Student: How does a nanobody hold on to a helical surface where greasy side chains lie among charged ones? The target is a bacterial YlbF family regulator, and numbering runs sequentially along each chain, without an antibody scheme.

Target: METTIEETAVMQKTRELCQAILDQPNMQSVQRRVKTFMGDEKARGQYDDVVSKGQALQQKQQMSVPLSGEEIADFEQHREALLQNPVAREFMDAQEEMHSVQHTIQQYVTKTLELGRLPTEEDLNGGCCGGHSSCGCGH

Starting nanobody: EVQLVESGGGLVQAGESLRLSCAASGSSFSFLGMGWYRQPPGKQREGVAAILGQFTLPYAESVKGRFAISKANAKNTVYLQMNSLRPEDTAVYYCKVDTRYGEYWGQGTQVTVSS

Modelled complex:
């Protein structure tokens, strides 16, 4: 016998939020652009290569290892080639659309916990006025 | 068509801070990459910092720890926070954005740091 765990109001609203994300008018376009990219071996290879090179540069910077002009130029050359591929551009744009939605949701949650109330649009757009900043916010 | 409006430059004293902003207007779309470049007097343009997807790369070693790049997704705006400014940071600062339609450059904003 399976035991059903009572779902909290927060979890119920979380499921509703996820469904609303899926129901957005742009989501079908996002899914199509991702599917097209996944079926394009050249675009995937270019993207994976640029990501791998970028991660290596970022890791060196985190370890305070100087970057050579040659490895920066190599990364920029491969990134430029990637941006010349329209399948890759459309995929990356779809990725940013998805990340933007996630970021907005995170901001709402983070600001709500910081402020102890629902944030206003000004709270989200002000950026540094969350009660712990040097911005001097006096709501 | 994408239009970039740079602001926040000006004349400051060494040790002070400035915040540059670059607001994009036009079609609604995501930025695939955003960066700040600078051209000091009589020198070649050099990269300062960039946000490239999930990576943030400070190009110039001399600004590491002093300059920070960020973006506000909801406003299509990229910022460069410049702290502990030095006279050698004097340059024209350009923003560059990459979009699904190609790259775009701002017209540049002058930053002058006096001793």
């Amino acid at each position: 016998m399976e035991t059903t765990i009572e779902e909290t109001a927060v979890m119920q609203k979380t499921r509703e939020l996820c469904q609303a994300i899926l129901d957005q008018p742009n989501m079908q376009s996002v899914q199509r652009r991702v599917k097209t990219f996944m079926g394009d071996e050249k675009a995937r290879g270019q993207y994976d290569d640029v990501v791998s090179k970028g991660q290596a540069l970022q890791q060196k910077q985190q370890m305070s290892v100087p970057l050579s002009g040659e490895e920066i130029a190599d990364f920029e050359q491969h990134r430029e080639a990637l941006l010349q591929n329209p399948v890759a551009r459309e995929f990356m744009d779809a990725q940013e659309e998805m990340h933007s939605v996630q970021h907005t949701i995170q901001q709402y949650v983070t600001k709500t916990l910081e402020l102890g109330r629902l944030p206003t649009e000004e709270d989200l757009n002000g950026g540094c006025c969350g009660g712990h900043s040097s911005c001097g916010c006096g709501h | 068509e994408v239009q970039l409006v740079e602001s926040g430059g000006g004349l400051v004293q060494a040790g002070e801070s400035l915040r540059l902003s670059c607001a994009a207007s036009g079609s609604s779309f995501s930025f695939l990459g955003m960066g700040w470049y600078r051209q000091p007097p009589g020198k070649q343009r050099e990269g300062v910092a960039a946000i490239l997807g999930q990576f943030t790369l400070p190009y110039a070693e001399s600004v590491k720890g002093r300059f920070a790049i960020s973006k506000a997704n909801a406003k299509n705006t990229v910022y460069l926070q410049m702290n502990s400014l030095r006279p050698e940071d004097t340059a024209v600062y350009y923003c560059k954005v990459d979009t699904r339609y190609g790259e775009y450059w701002g017209q540049g904003t002058q930053v002058t740091v006096s001793s």

Tutor: It has to cover nonpolar surface while compensating any charges it shields from water. At the start, its CDR2 loop lies against target V51, L57 and F75, while CDR1 and CDR3 meet a charged region including R79, D93 and E96. All structures and binding outcomes here are computed, with no affinity measurements behind them.

Student: The first trial replaces a serine in the binder's CDR1. What does S30R do?

Tutor: It comes out ahead in the prediction and becomes the current lead. Serine simply rests against target E96. In a shifted pose, arginine keeps that contact and forms salt bridges with D93 and E97. Those acids probably outweigh the repulsion from nearby target R33.

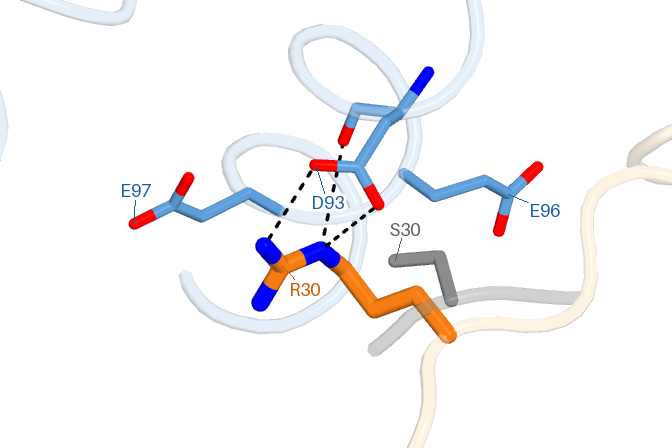
S30R beside target D93, E96 and E97, with the old side chain gray, the new one orange and target residues blue. Here and below, any dashes link polar atoms that lie close in one sampled model; the text counts only contacts that most of the models share.

Student: What about G53L, T56I and P58L together in CDR2?

Tutor: They are expected to enhance affinity, and all three are carried forward. The binder shifts, and L53 reaches target V50 and V51, where glycine only grazed E96. I56 trades threonine's backbone hydrogen bond to Q58 for packing against G54 and Q58. Position 58 keeps touching target L57, leaves L67 and gains Q58 and F75. Better nonpolar coverage is plausible, but no single replacement can take the credit.

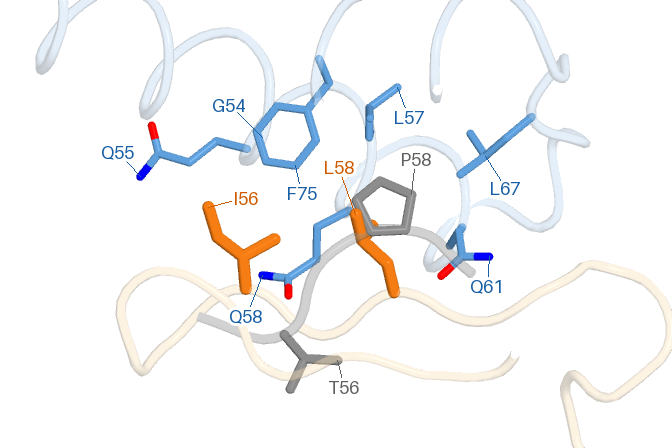
P58L and T56I near target G54, L57, Q58 and F75.

Student: And reversing a charge in CDR3, with R100E?

Tutor: That is far inferior by the score, so R100 stays. Arginine forms salt bridges with target E90 and D93, and its backbone bonds to R89. The variant cannot be placed reliably, but glutamate would presumably repel both acids.

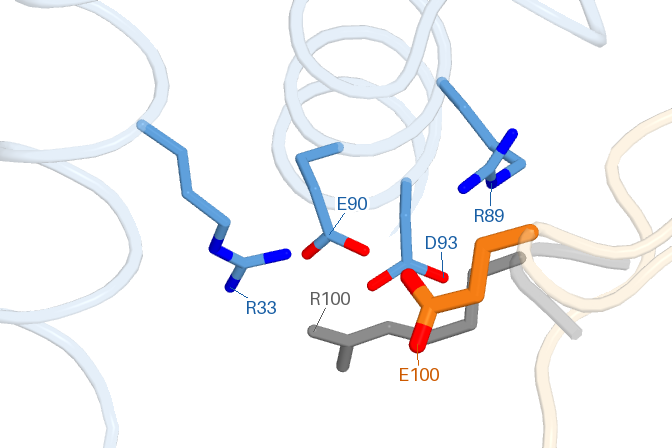
R100E laid onto the earlier pose, near target R33, R89, E90 and D93.

Student: What happens with L52F in CDR2?

Tutor: The prediction puts it ahead, making it the current lead. Leucine touches target F75 and R79. Phenylalanine leaves F75, keeps R79 and reaches V50, L82 and L83, while binder L53 settles against Y47 and M92. The larger ring seems to fill this nonpolar patch better.

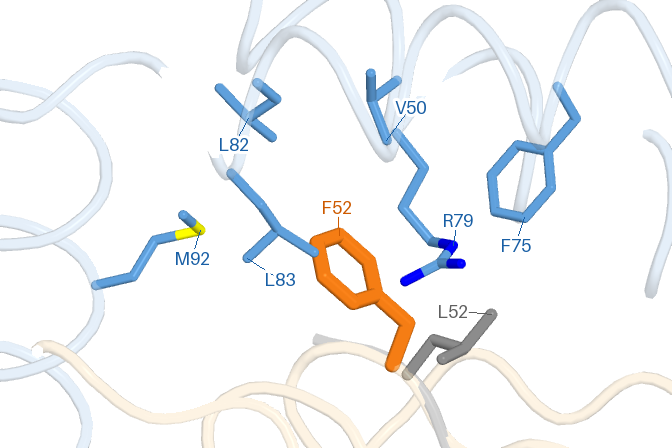
L52F among target V50, F75, R79, L82, L83 and M92.

Student: How do Y59N in CDR2 and K96E and T99Q in CDR3 fare together?

Tutor: They fall far behind in the prediction and are dropped. The pose moves, and position 59 loses its backbone hydrogen bond to target Q61, leaving asparagine just brushing I72. Binder K96 sits near the like-charged R79, but its glutamate substitute finds no lasting partner. Position 99 hardly meets R89 either way. The blame cannot be divided.

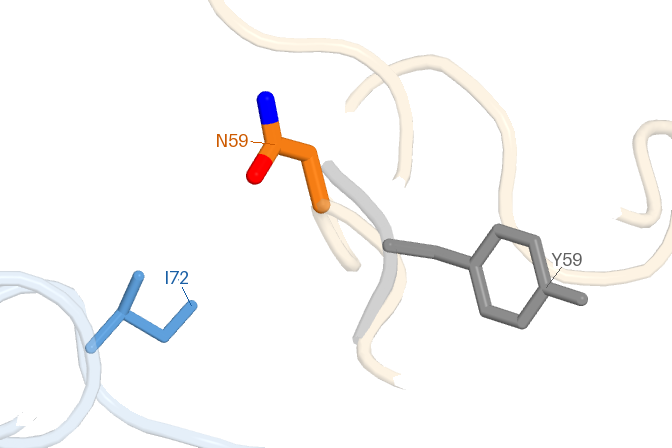
Y59N near target I72, with the old binder laid onto the new pose.

Student: What does a proline do in CDR2, as L53P?

Tutor: Expected affinity is about unchanged, and L53 stays. Proline gives up target Y47 and M92 for E96. As the pose shifts, binder F52 leaves V50 and L82, while L32 and Y37 gain hydrogen bonds to target R79 and E76. These changes may cancel out.

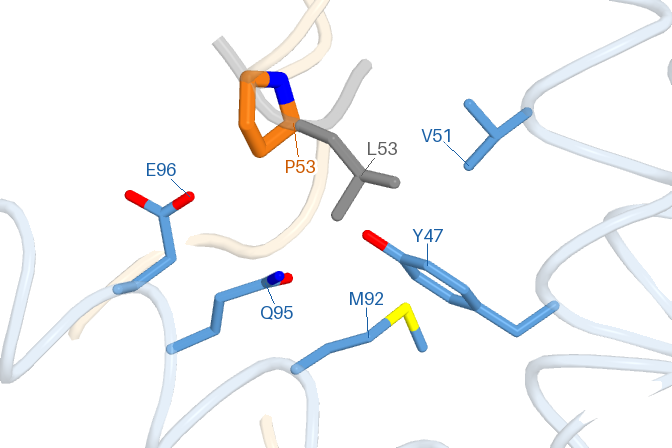
L53P near target Y47, M92 and E96.

Student: And Y59R on its own?

Tutor: It is expected to reduce affinity, so tyrosine remains. Arginine gains a salt bridge with target E76, but the backbone bond to Q61 goes, as does binder L57's bond to Q58. The new ion pair apparently does not repay the disturbance to CDR2.

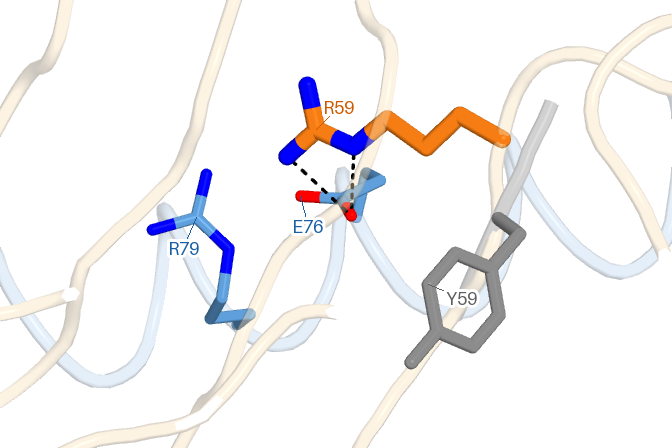
Y59R near target E76 and R79, with the old binder laid onto the new pose.

Student: Suppose CDR2 gets a polar side chain through F55Q?

Tutor: The two are level by the score, and F55 is kept. Glutamine loses the ring's packing against target V51 and Q55 but preserves the backbone hydrogen bond to Q58. The main chain may matter more here than the ring.

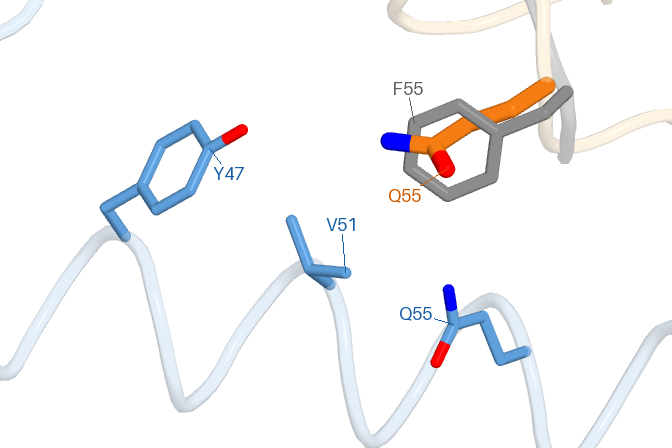
F55Q near target Y47, V51 and Q55.

Student: What comes of combining L57W in CDR2 with D98E and R100L in CDR3?

Tutor: The prediction is a tie, and none is adopted. W57 keeps the backbone bond to target Q58 and touches G138. E98 retains aspartate's salt bridge with R79, though it nears the acidic E80. L100 loses arginine's salt bridges but lies against R89, E90 and D93, still bonding to R89 through its backbone. In this company, then, position 100 manages without a positive charge.

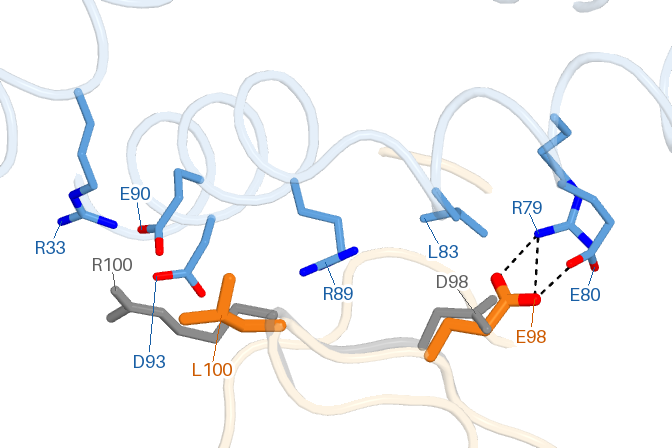
R100L and D98E near target R79, E80, L83, R89, E90 and D93.

Student: What does D98E do alone?

Tutor: It is superior by the score and joins the current lead. Both acids pair with target R79 and touch L83, so the contacts do not explain the gain, though the extra methylene may ease the geometry. The result suggests that L57W, R100L or both offset a benefit in the previous trial.

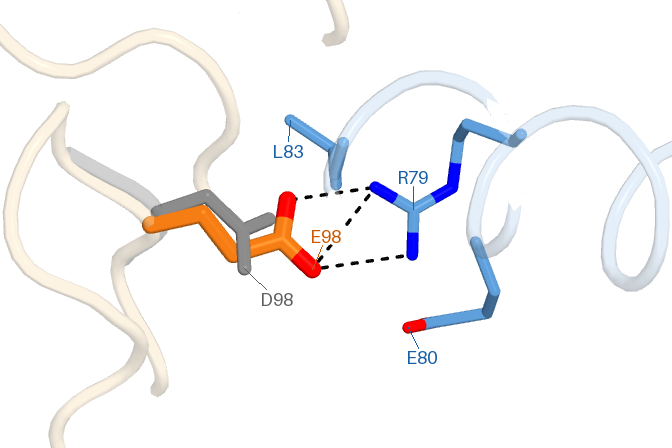
D98E beside target R79, E80 and L83.

Student: How about F52W, I56A and Y59N, all in CDR2?

Tutor: A large reduction in affinity is expected, so they are discarded. Tryptophan adds target V51, F75 and M92 but loses L83, and the binder moves. A56 gives up packing on G54 for a backbone bond to Q61, while N59 swaps its position's Q61 bond for one to E76. Binder F55 loses its bond to Q58. The larger ring may displace the loop, but Y59N is also suspect, having appeared in the other failed triple replacement.

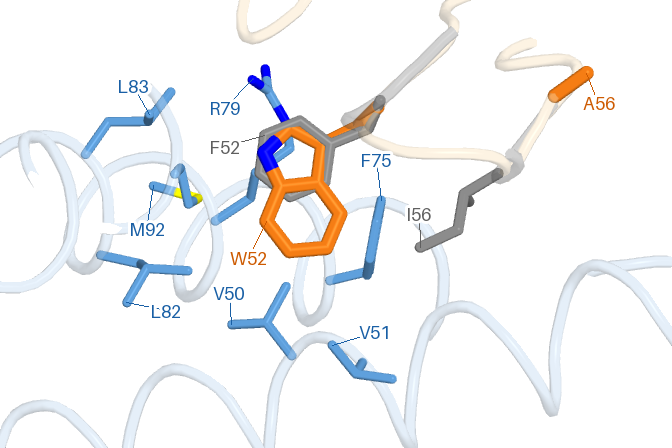
F52W and I56A near target V50, V51, F75, R79, L82, L83 and M92.

Student: What if the CDR3 glutamate becomes nonpolar, with E98L?

Tutor: That comes out behind in the prediction, and E98 stays. Leucine touches target R79 and L83 but cannot form the salt bridge, and binder L32 loses contact with L83. Packing alone seems a poor substitute for an acid here.

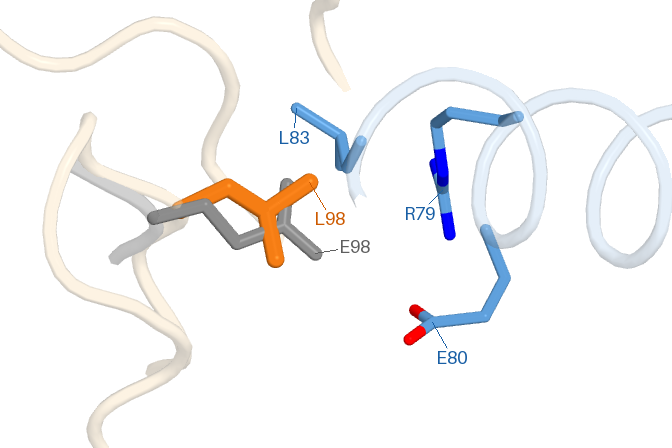
E98L beside target R79, E80 and L83.

Student: What is the result of Q54R with L57T in CDR2?

Tutor: The pair is expected to enhance affinity and enters the current lead. Glutamine only leans on target E96, whereas arginine forms a salt bridge with it and also touches H99. T57 keeps leucine's backbone bond to Q58. The ion pair is the likelier cause, although neither replacement is tested alone.

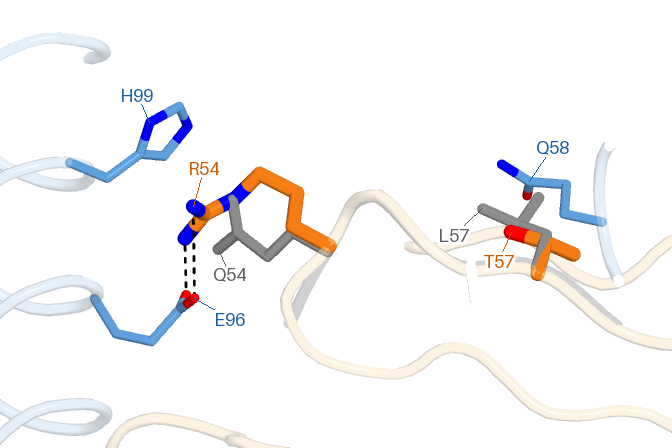
Q54R and L57T near target Q58, E96 and H99.

Student: And F52R with R54I in the same loop?

Tutor: By the score, they are far inferior and are not kept. R52 leaves target V50, L82 and L83, pairing with E76 but lying beside the like-charged R79. I54 touches Q95 and H99 and loses the E96 salt bridge. Each side chain looks mismatched to its surroundings, so either could be responsible.

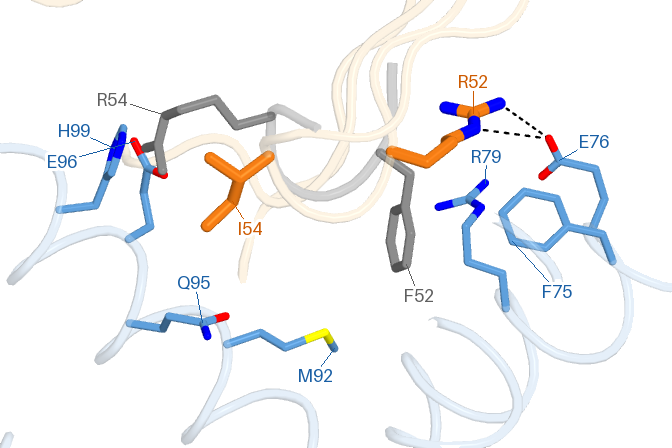
F52R and R54I near target F75, E76, R79, Q95, E96 and H99.

Student: What happens when CDR1 takes R30E, F31Y and L32M?

Tutor: The variant lands far behind in the prediction, leaving the current lead in place. E30 loses the salt bridges to target D93 and E97 and puts negative charge near D93 and E96. Y31 reaches M92 and D93, where phenylalanine only skims E96. M32 loses those two contacts, keeps L83 and bonds to R79 through its backbone. Charge reversal is the likeliest culprit, given S30R, but it is not isolated.

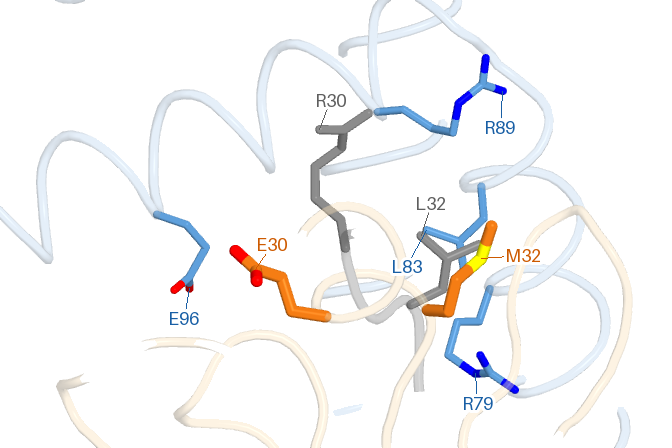
L32M and R30E near target R79, L83, R89 and E96, with the old binder laid onto the new pose.

Student: What about F31L alone?

Tutor: No real change in affinity is expected, and F31 remains. Both side chains scarcely reach target E96, so there is probably little to gain or lose.

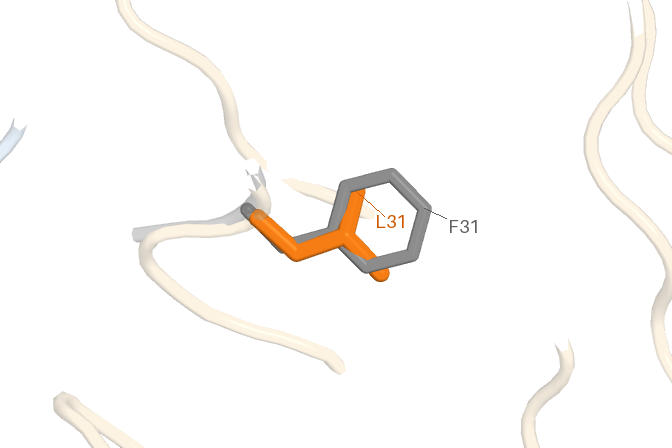
F31L, with no target residue close enough to be drawn.

Student: And F55L in CDR2?

Tutor: It draws level in the prediction and is not adopted. Leucine loses target Q55 but keeps V51 and the backbone bond to Q58. As with glutamine, the ring appears dispensable.

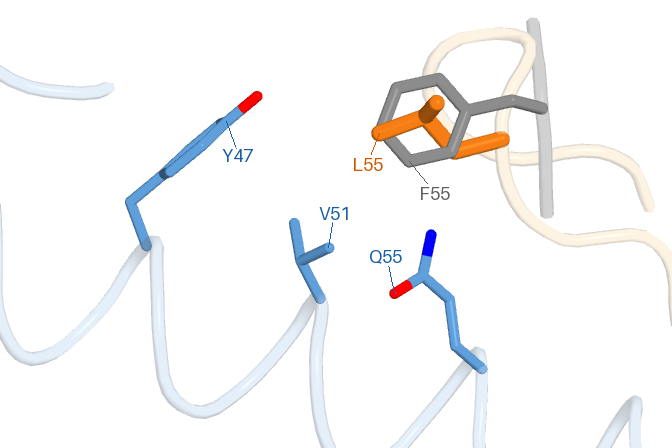
F55L near target Y47, V51 and Q55.

Student: Which design is best overall?

Tutor: The one carrying S30R, L52F, G53L, Q54R, T56I, L57T, P58L and D98E. It comes out far ahead of the start in the prediction, with a confidently modelled interface.

Final nanobody: EVQLVESGGGLVQAGESLRLSCAASGSSFRFLGMGWYRQPPGKQREGVAAIFLRFITLYAESVKGRFAISKANAKNTVYLQMNSLRPEDTAVYYCKVETRYGEYWGQGTQVTVSS

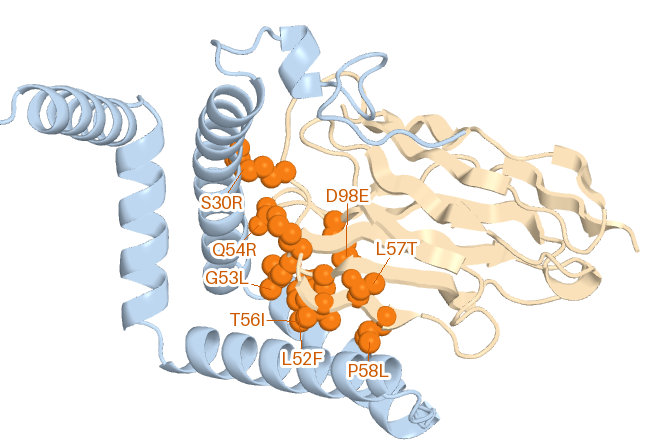
The whole final complex, with the target pale blue, the binder pale orange and side chains that differ from the start as orange spheres.

Student: So what does this target want from a binder?

Tutor: The predictions favor a nonpolar center with matched charges around it. Phenylalanine at binder position 52 covers target V50, L82 and L83, supported by the nonpolar L32, L53, I56 and L58. Arginines at 30, 54 and 100 face the target's acidic E90, D93, E96 and E97, while glutamate at 98 pairs with R79. The CDR2 backbone bonds to target Q58 and Q61, with tyrosine preferred at 59. Positions 31 and 55 accept the replacements tried, and 53 tolerates proline.

They disfavor an acid at 100, leucine at 98 and arginine at 59. Less certainly, since the evidence comes from combined replacements, they argue against an acid at 30 and arginine or tryptophan at 52. A new salt bridge appears worthwhile only when it spares the packing and backbone bonds already there.